Interviewer: The surface this binder covers belongs to a DUF3016 domain-containing protein from Undibacterium, and it combines stretches of helix with exposed loops. Everything we discuss, from structures to rankings, is a computer prediction and not a laboratory measurement. The sequences come first.

Target: MKQVLFSLITACVFVGSACAGEAKVSWQELEKFTDIRAANESQQGFQTRIVKEFDLIFADLAKSLPDGYQLEVNVTDLDLAGEVNAANRALRIVKPVSWPRMRFTYTLKNAGNEVLASGKESLKDMGFMSGSRTPSGISSFPYEEKMLHDWFVRQQRAKIFPK

Starting binder, a 65-residue minibinder: GERVVVNPYLPEGEGDPREVMRETAPAVREVFADPDEPTRVEIRLIVANEDGRVVEELQQVLHFN

Here is the predicted structure of the unmutated complex.
Amino acid sequence: MKQVLFSLITACVFVGSACAGEAKVSWQELEKFTDIRAANESQQGFQTRIVKEFDLIFADLAKSLPDGYQLEVNVTDLDLAGEVNAANRALRIVKPVSWPRMRFTYTLKNAGNEVLASGKESLKDMGFMSGSRTPSGISSFPYEEKMLHDWFVRQQRAKIFPK
Amino acid sequence: GERVVVNPYLPEGEGDPREVMRETAPAVREVFADPDEPTRVEIRLIVANEDGRVVEELQQVLHFN
Repeated sequence: MKQVLFSLITACVFVGSACAGEAKVSWQELEKFTDIRAANESQQGFQTRIVKEFDLIFADLAKSLPDGYQLEVNVTDLDLAGEVNAANRALRIVKPVSWPRMRFTYTLKNAGNEVLASGKESLKDMGFMSGSRTPSGISSFPYEEKMLHDWFVRQQRAKIFPK
Repeated sequence: GERVVVNPYLPEGEGDPREVMRETAPAVREVFADPDEPTRVEIRLIVANEDGRVVEELQQVLHFN
């Protein structure tokens, strides 16, 4: 009976380590964005999916922040990788010349609600197709997700964000 | 030659991924039937759940000359 108790105690510790930083994302007027055109979806449905999935991308990045930290983001522009084909709107066609771009402002706050960092970002990934395959991730926007992940890691390496 | 990617999207449970892939290929052939240069098109079908998380990917490569 005594040796079984050590295993149960270990399992409880894993549950307690799930607390992490959070993200709070707001979006400027989507109709003013450079390119969030739907291909084989309704425009409204596609925009709903974009907001949902990018909110998840930022939330996932924020999980590496200390407990109680909050990353606040205001997205001001998005130019999705590729372009919807003018002749056949069922397809978004992704070429090396159609790199993703995103503009947003951010504020990082600690658990005491103090501002630790803020900035205005204009990201682009001109080399997004240099790898042999599409990046892996949690979303259906793998190029944009990788671009944001690389940005977040750069903030940590620069000691702007904690690790 | 030119390298191109197309990423069709399918919500989990709202269709057969293999059938969507079969339907996507003709649309790609129409767009690239007479290319200006040899073109490699990768079709990557993304299947995602209701939270927007990817649960399956299928791929197919087409070549046009």

Interviewer: What does that surface offer, and how does the starting binder meet it?

Designer: One target loop, from Leu91 to Pro96, mixes greasy residues with the positively charged Lys95. A second, from Met129 to Ser140, is mostly small and polar. Helical residues such as Arg49 and Lys52 lie alongside. The binder's first strand runs along the first loop: its Val5 pairs backbone to backbone with target Val94, and its Glu2 forms a salt bridge with target Lys95. From the binder's helix, Phe32 rests against target Ile93. Its Tyr9 covers target Arg49 and Ser140, while its Arg44 lies against target Thr134.

Interviewer: Round one is Tyr9Asn, in the binder's second strand. What happens when that aromatic ring becomes a small polar side chain?

Designer: It ranks far lower, so the parent sequence stays as it was. Tyr9 sits against target Arg49 and Ser140. Asn9 still meets Arg49, touches target Glu41 and makes a hydrogen bond through its own backbone to target Asn40, but Ser140 is left uncovered. A likely reason is that the small side chain cannot replace the broad surface of the ring.

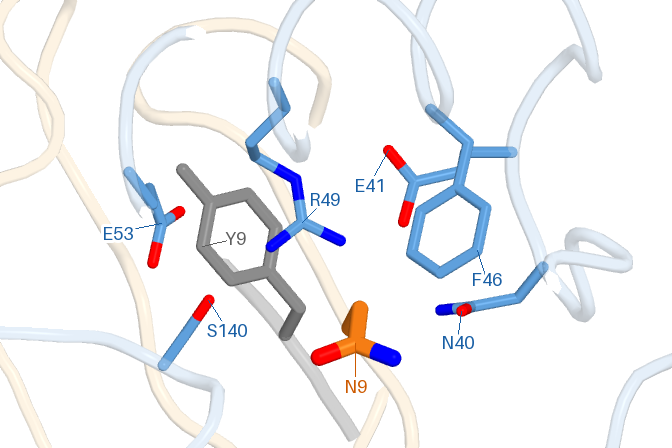
Close-up of Tyr9Asn, with the old side chain gray, the new one orange and target residues including Arg49, Asn40 and Ser140 blue. The close-ups each come from a single predicted structure, whose polar contacts are dashed; the description keeps to bonds found in a majority of the models.

Interviewer: The second round is Asn7Asp, in the loop after the first strand. It swaps a neutral side chain for a negative one of nearly the same size. Does the charge matter?

Designer: Predicted binding is unchanged, and the parent sequence is kept. Asn7 only grazes target Arg92, Val94 and Tyr143, and Asp7 is just as peripheral near Arg92 and Val94. The backbone pairing between binder Val54 and target Ile138 disappears, without a visible penalty. With so little contact at position 7 in this parent, the added charge probably has little to act on.

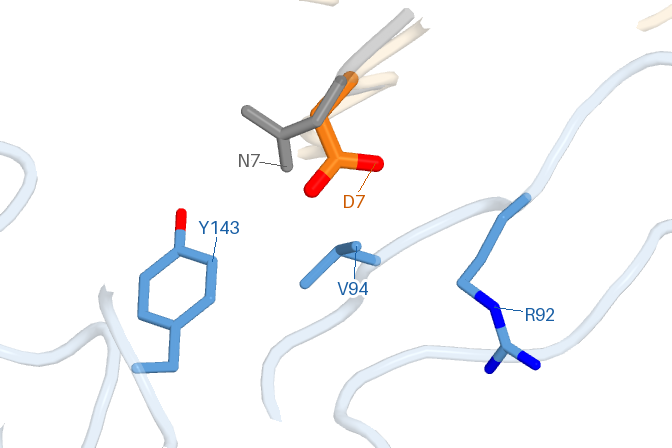
Close-up of Asn7Asp with target residues Arg92, Val94 and Tyr143.

Interviewer: Next is Gly52Ile, in a loop near the target's helical residues. Is a bulky greasy side chain useful there?

Designer: This one ranks level with the parent sequence, which is retained. Gly52 makes only slight contact, whereas Ile52 rests on target Arg49, Lys52 and Glu53. In exchange, binder Val54 loses its backbone pairing with target Ile138 and its packing on Ser139. The gains and losses may simply offset each other.

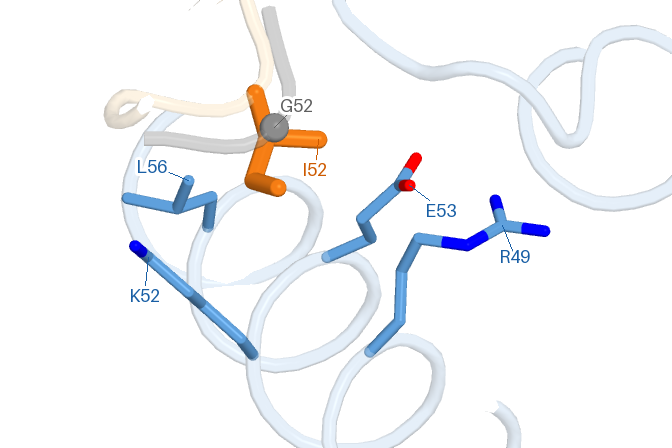
Close-up of Gly52Ile with target residues Arg49, Lys52, Glu53 and Leu56.

Interviewer: Round four moves to the binder's helix, with Thr24Pro. Does this position matter to the target?

Designer: Apparently not much: predicted binding is unchanged, and the substitution is not carried forward. Thr24 is only marginally in touch with target Leu91, and Pro24 has no lasting contact at all. There was little interface here to lose.

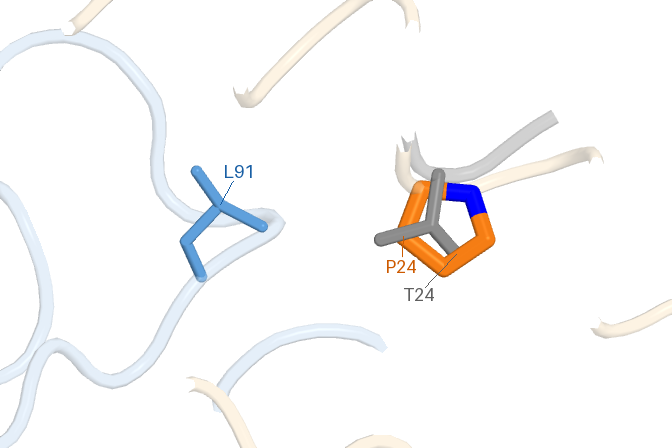
Close-up of Thr24Pro with target residue Leu91.

Interviewer: Pro35Ala is the fifth round. Position 35 is in a loop away from the target, so can it have any effect?

Designer: The variant is a better predicted binder, and Ala35 becomes part of the parent sequence. Neither Pro35 nor Ala35 has a steady contact with the target. Elsewhere, binder Glu42 gains a hydrogen bond to target Thr134, and the side chain of binder Arg44 gains one to the backbone of target Pro135. Any benefit must be indirect, and the contacts do not show how it arises.

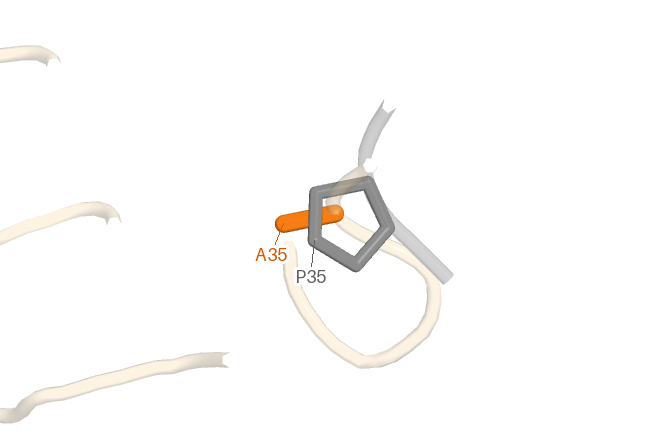
Close-up of Pro35Ala, where no target residue is close enough to be drawn.

Interviewer: Now Arg44Gln, in the third strand, facing the small polar loop. The positive charge goes and a polar group stays. What follows?

Designer: Predicted binding is unchanged, so Arg44 remains. It packs on target Thr134 and reaches the backbone of Pro135, while Gln44 has a hydrogen bond to Thr134 instead. At the far end of the interface, binder Glu2 loses its contact with target Lys95, and binder Arg3 its hydrogen bond to the backbone of Met129. Keeping a polar link to the loop may be enough to hold the ranking.

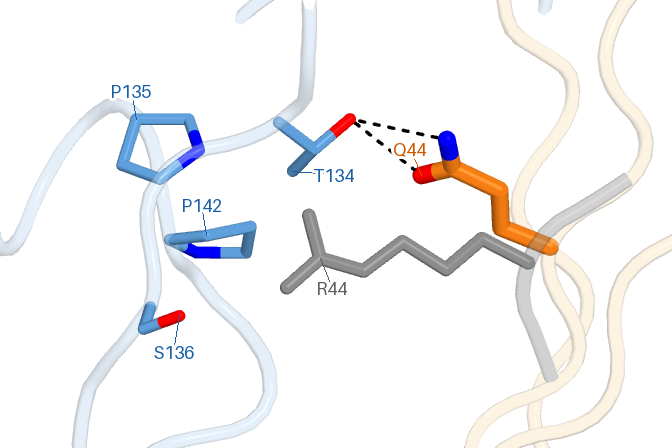
Close-up of Arg44Gln with target residues Thr134, Pro135, Ser136 and Pro142.

Interviewer: The same position takes an aromatic ring in round seven, as Arg44Phe. How does that compare?

Designer: It ranks lower than the parent sequence, which does not change. Phe44 still packs on target Thr134, but the hydrogen bond to the backbone of Pro135 is gone. A large, flat, greasy ring may be a poor match for this mostly polar loop.

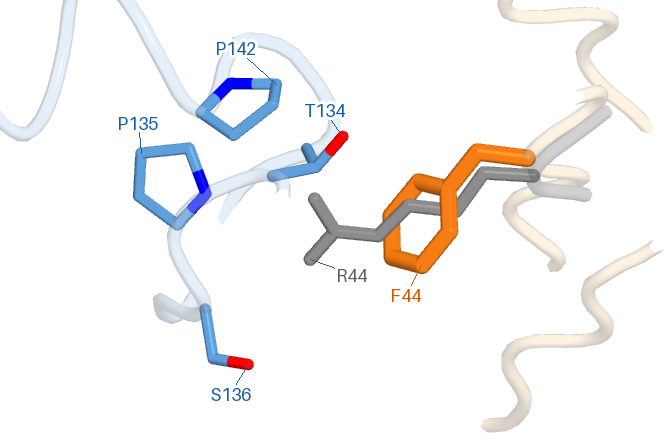
Close-up of Arg44Phe with target residues Thr134, Pro135, Ser136 and Pro142.

Interviewer: And Arg44Ile, which is also greasy but smaller?

Designer: This time predicted binding is unchanged, and Arg44 is kept. Ile44 shifts its packing to target Arg133 and, like Phe44, lacks the hydrogen bond to Pro135. Losing that bond therefore cannot by itself account for the Phe result; the size of the ring is a more plausible cause. Binder Glu57 also gains a salt bridge with target Arg133, while Glu42 loses its hydrogen bond to Thr134 and Val54 its pairing with Ile138.

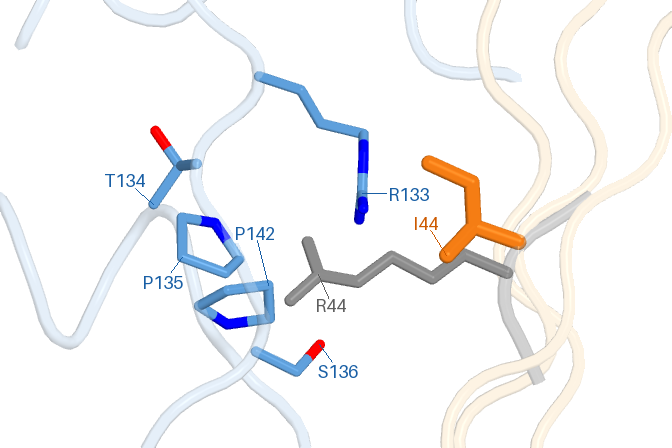
Close-up of Arg44Ile with target residues Arg133, Thr134, Pro135, Ser136 and Pro142.

Interviewer: Round nine is Glu42Ala, which removes the side chain that bonds to target Thr134. Is that bond needed?

Designer: Not according to the prediction, which places the variant level with the parent sequence. Glu42 stays in place all the same. Ala42 has no steady contact with the target, so the single hydrogen bond to Thr134 seems to contribute little here.

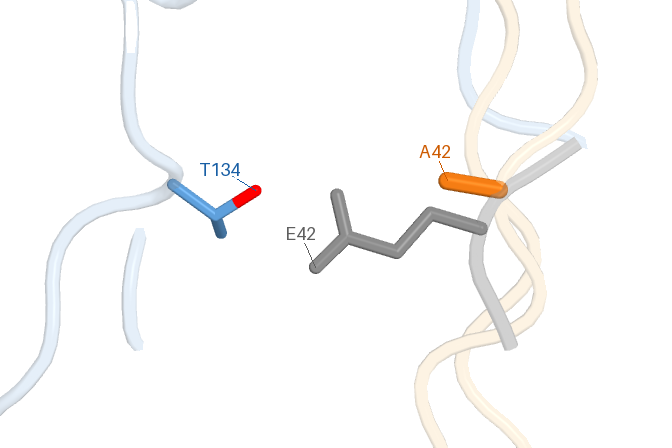
Close-up of Glu42Ala with target residue Thr134.

Interviewer: Glu50Trp puts a very large ring in the loop near target Lys52. What does it do?

Designer: It leaves predicted binding unchanged, and the parent sequence keeps Glu50. Before and after, residue 50 makes a hydrogen bond to target Lys52 through its own backbone. That contact does not depend on the side chain, which may be why the exchange has so little effect.

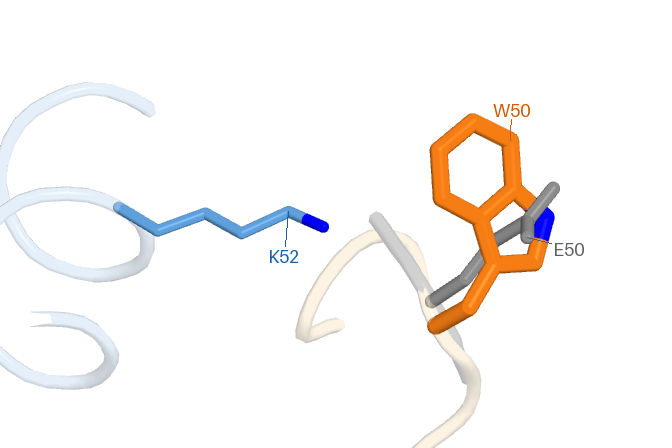
Close-up of Glu50Trp with target residue Lys52.

Interviewer: Back in the helix, Phe32Val trims the side chain that rests on target Ile93. Is the smaller one sufficient?

Designer: It is a poorer predicted binder, and Phe32 is retained. Val32 has no steady contact with the target. The neighbouring binder Val31 moves onto Ile93, but binder Glu2 no longer packs on Lys95. The shorter side chain probably leaves part of the greasy patch around Ile93 less well covered.

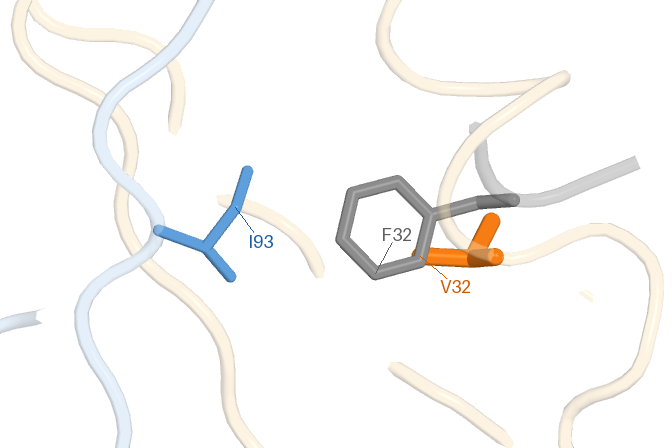
Close-up of Phe32Val with target residue Ile93.

Interviewer: Round twelve is Glu2Asp, at the start of the first strand. The charge is the same and the side chain is one carbon shorter. Does target Lys95 notice?

Designer: The variant ranks far lower, and Glu2 stays. Glu2 packs on Lys95 and forms a salt bridge with it; Asp2 does neither, perhaps because it is too short to reach. That is not the whole story, since Arg44Gln lost the same contacts without a drop. Here binder Glu42 also loses its hydrogen bond to Thr134, while binder Val5 gains packing on Met129.

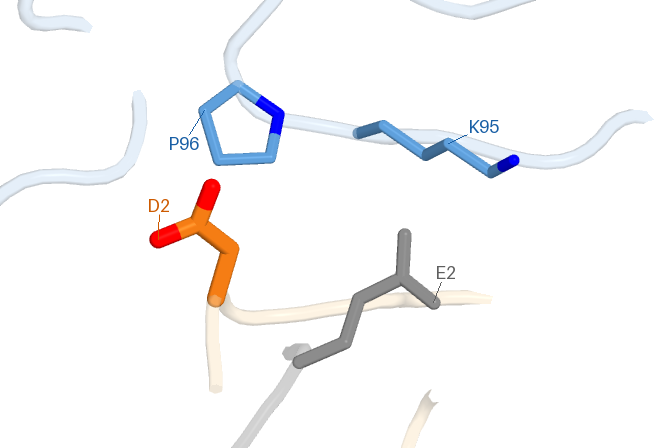
Close-up of Glu2Asp with target residues Lys95 and Pro96.

Interviewer: Val6Glu places a negative charge in the middle of that strand, beside target Ile93. What is the result?

Designer: Predicted binding is reduced, so the parent sequence carries on with Val6. Val6 packs on Ile93, and Glu6 lies against target Leu91 instead. A charged side chain among greasy neighbours is a likely reason for the drop.

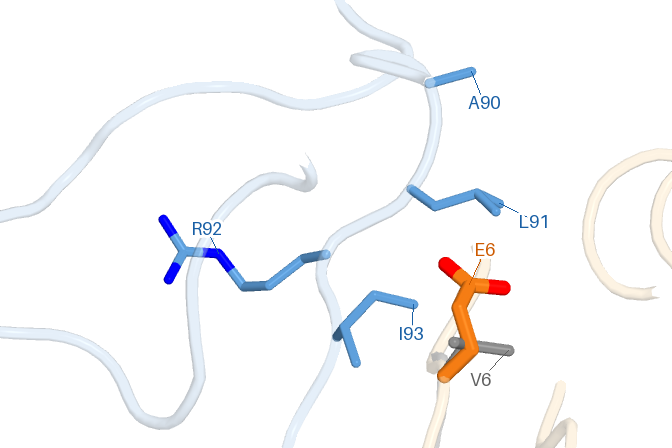
Close-up of Val6Glu with target residues Ala90, Leu91, Arg92 and Ile93.

Interviewer: Position 2 returns with Glu2Phe. Can a ring do the job of the acid?

Designer: Not in this parent, where it ranks lower; Glu2 remains. Phe2 packs on target Pro96, but the salt bridge with Lys95 is gone. So are the hydrogen bonds from binder Glu42 to Thr134 and from binder Arg44 to the backbone of Pro135. The loss of charge pairing may contribute, though these changes occur together and cannot be separated.

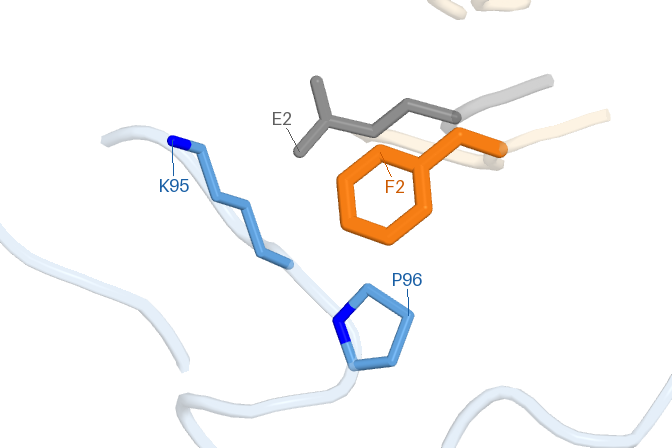
Close-up of Glu2Phe with target residues Lys95 and Pro96.

Interviewer: In round fifteen, Val5Ala shrinks the residue whose backbone pairs with target Val94. Does that pairing survive?

Designer: It does, and the variant ranks higher, so Ala5 joins Ala35 in the parent sequence. Around it, binder Asn7 gains a hydrogen bond to target Tyr143 and binder Arg3 packs on target Arg133. Binder Arg44 also comes close to Arg133, a pairing of like charges that is unlikely to help. The smaller side chain may let the strand settle better against the target.

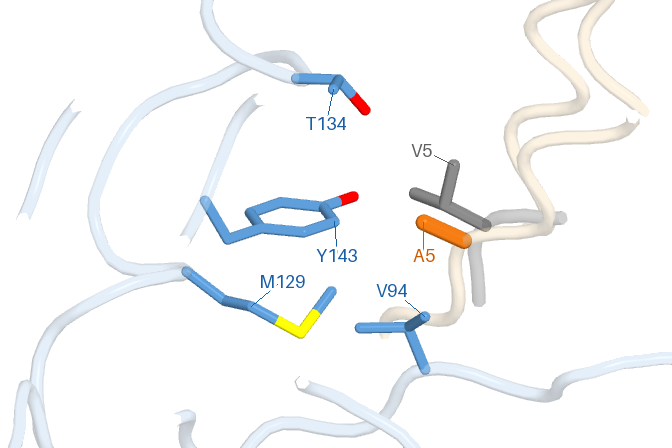
Close-up of Val5Ala with target residues Val94, Met129, Thr134 and Tyr143.

Interviewer: In this new parent, Glu2 has only a slight contact with Lys95. What does Glu2Leu do?

Designer: It is a better predicted binder, and Leu2 is carried forward. Leu2 makes only light contact with target Pro96. Binder Glu42 gains packing on Thr134, yet binder Arg3 gives up its packing on Met129 and Arg133, and binder Val4 its packing on Lys95. On balance the contacts do not explain the improvement. With the salt bridge already absent, though, there was less to lose than in the earlier rounds at this position.

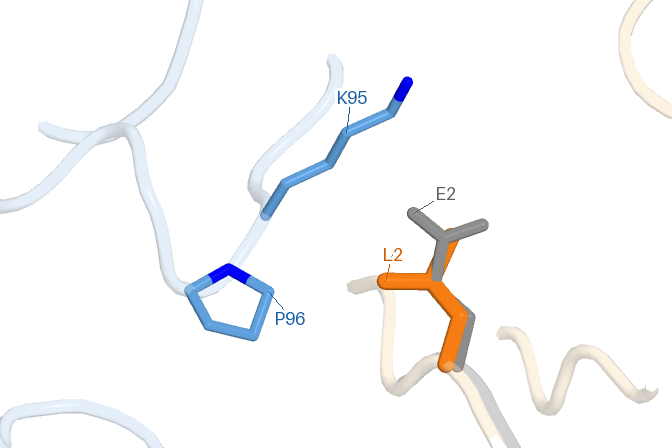
Close-up of Glu2Leu with target residues Lys95 and Pro96.

Interviewer: Asn7 now has a hydrogen bond to target Tyr143. What if it becomes a long, positive side chain, as Asn7Lys?

Designer: Predicted binding is reduced, and Asn7 is kept. Lys7 still packs on Tyr143 and adds Pro142, but the hydrogen bond is missing. Binder Val4 gains packing on Lys95, while Glu42 loses its packing on Thr134. The extra packing does not appear to make up for the lost polar contact.

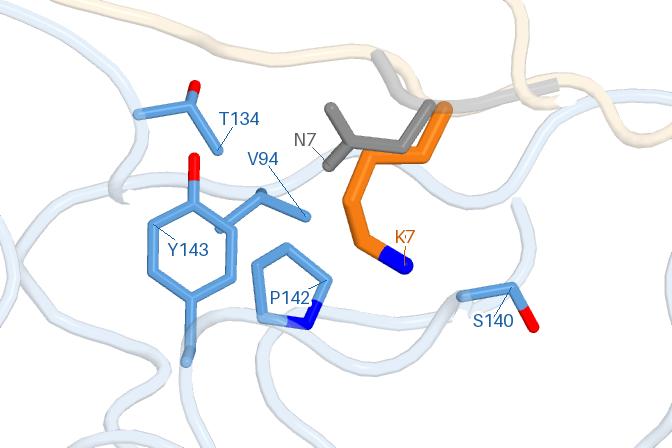
Close-up of Asn7Lys with target residues including Pro142, Tyr143 and Val94.

Interviewer: Asn7Thr is smaller and still polar. Is that closer to what Tyr143 needs?

Designer: No, it too ranks lower than the parent sequence, which stands. Thr7 merely brushes target Arg92 and Tyr143, and again there is no hydrogen bond. Glu42 loses its packing on Thr134 here as well. The shorter side chain may not reach Tyr143 properly.

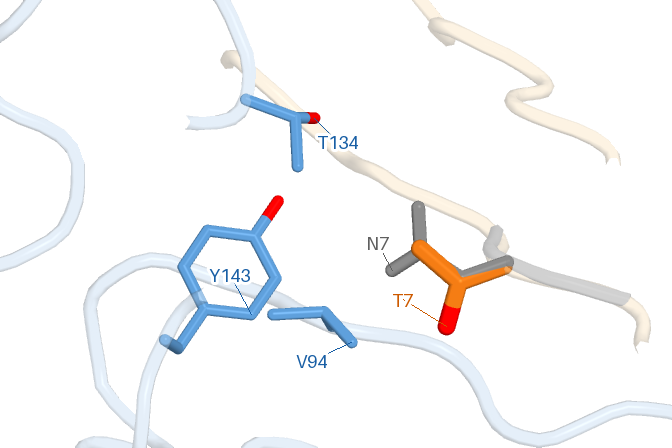
Close-up of Asn7Thr with target residues Val94, Thr134 and Tyr143.

Interviewer: Asn7Asp made no difference in the original parent. What does it do in this one?

Designer: Here it is a poorer predicted binder, and Asn7 stays. The binder is also placed differently on the target, with Asp7 only skimming Ser136 and Gly137. Asn7 now has a hydrogen bond to lose, which it lacked in round two. Because the whole arrangement moves, the drop cannot be pinned on that bond alone.

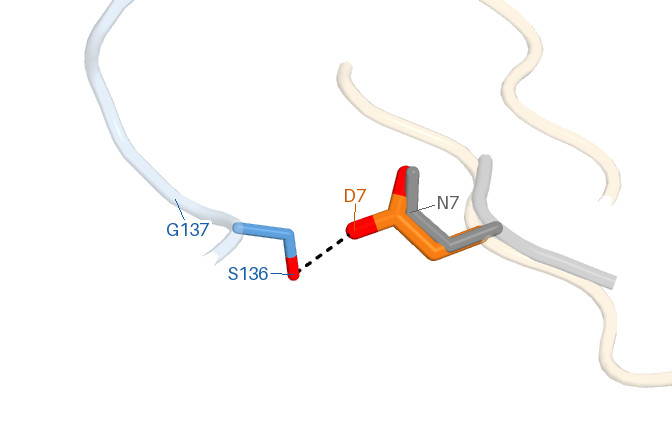
Close-up of Asn7Asp, with the old binder laid onto the new pose and target residues Ser136 and Gly137 drawn.

Interviewer: Which sequence comes out best overall?

Designer: The best is the parent sequence with Pro35Ala, Val5Ala and Glu2Leu together, and it ranks far higher than the starting binder.

Best design: GLRVAVNPYLPEGEGDPREVMRETAPAVREVFADADEPTRVEIRLIVANEDGRVVEELQQVLHFN

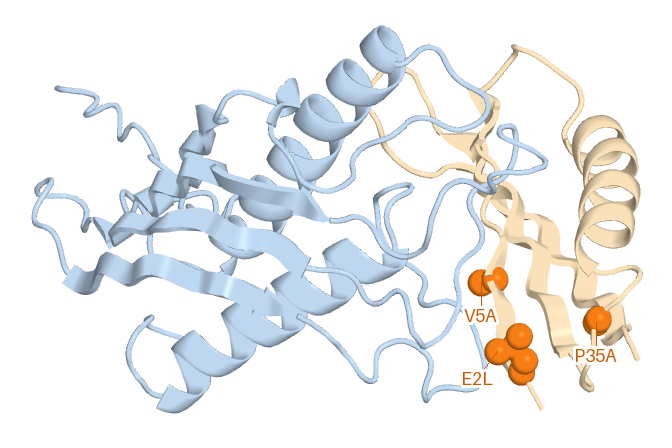
The whole final complex, with the target pale blue, the binder pale orange and the side chains that differ from the start shown as orange spheres.

Interviewer: What, then, does this target want from a binder?

Designer: The predictions favor a first strand that pairs with target Val94 through its backbone, with a small Ala at position 5. Position 6 suits a greasy Val beside Ile93 and Leu91, not a charged Glu. Position 9 calls for the broad ring of Tyr over Arg49 and Ser140, and position 32 for a Phe large enough to cover Ile93.

Asn is the best choice seen at position 7 once it bonds to Tyr143; Lys, Thr and Asp all rank lower there, although Asp was harmless before that bond existed. Position 2 also depends on context. Asp and Phe were costly while Glu2 held Lys95, and Leu helped after that contact had weakened.

Against the polar loop around Thr134, position 44 accepts Arg, Gln or Ile, but a bulky Phe is best avoided. Positions 24, 42, 50 and 52 tolerated the single changes tried, so they look like freer places to vary. Finally, Pro35Ala shows that a residue without target contacts can still shift the prediction, for reasons the interface does not reveal.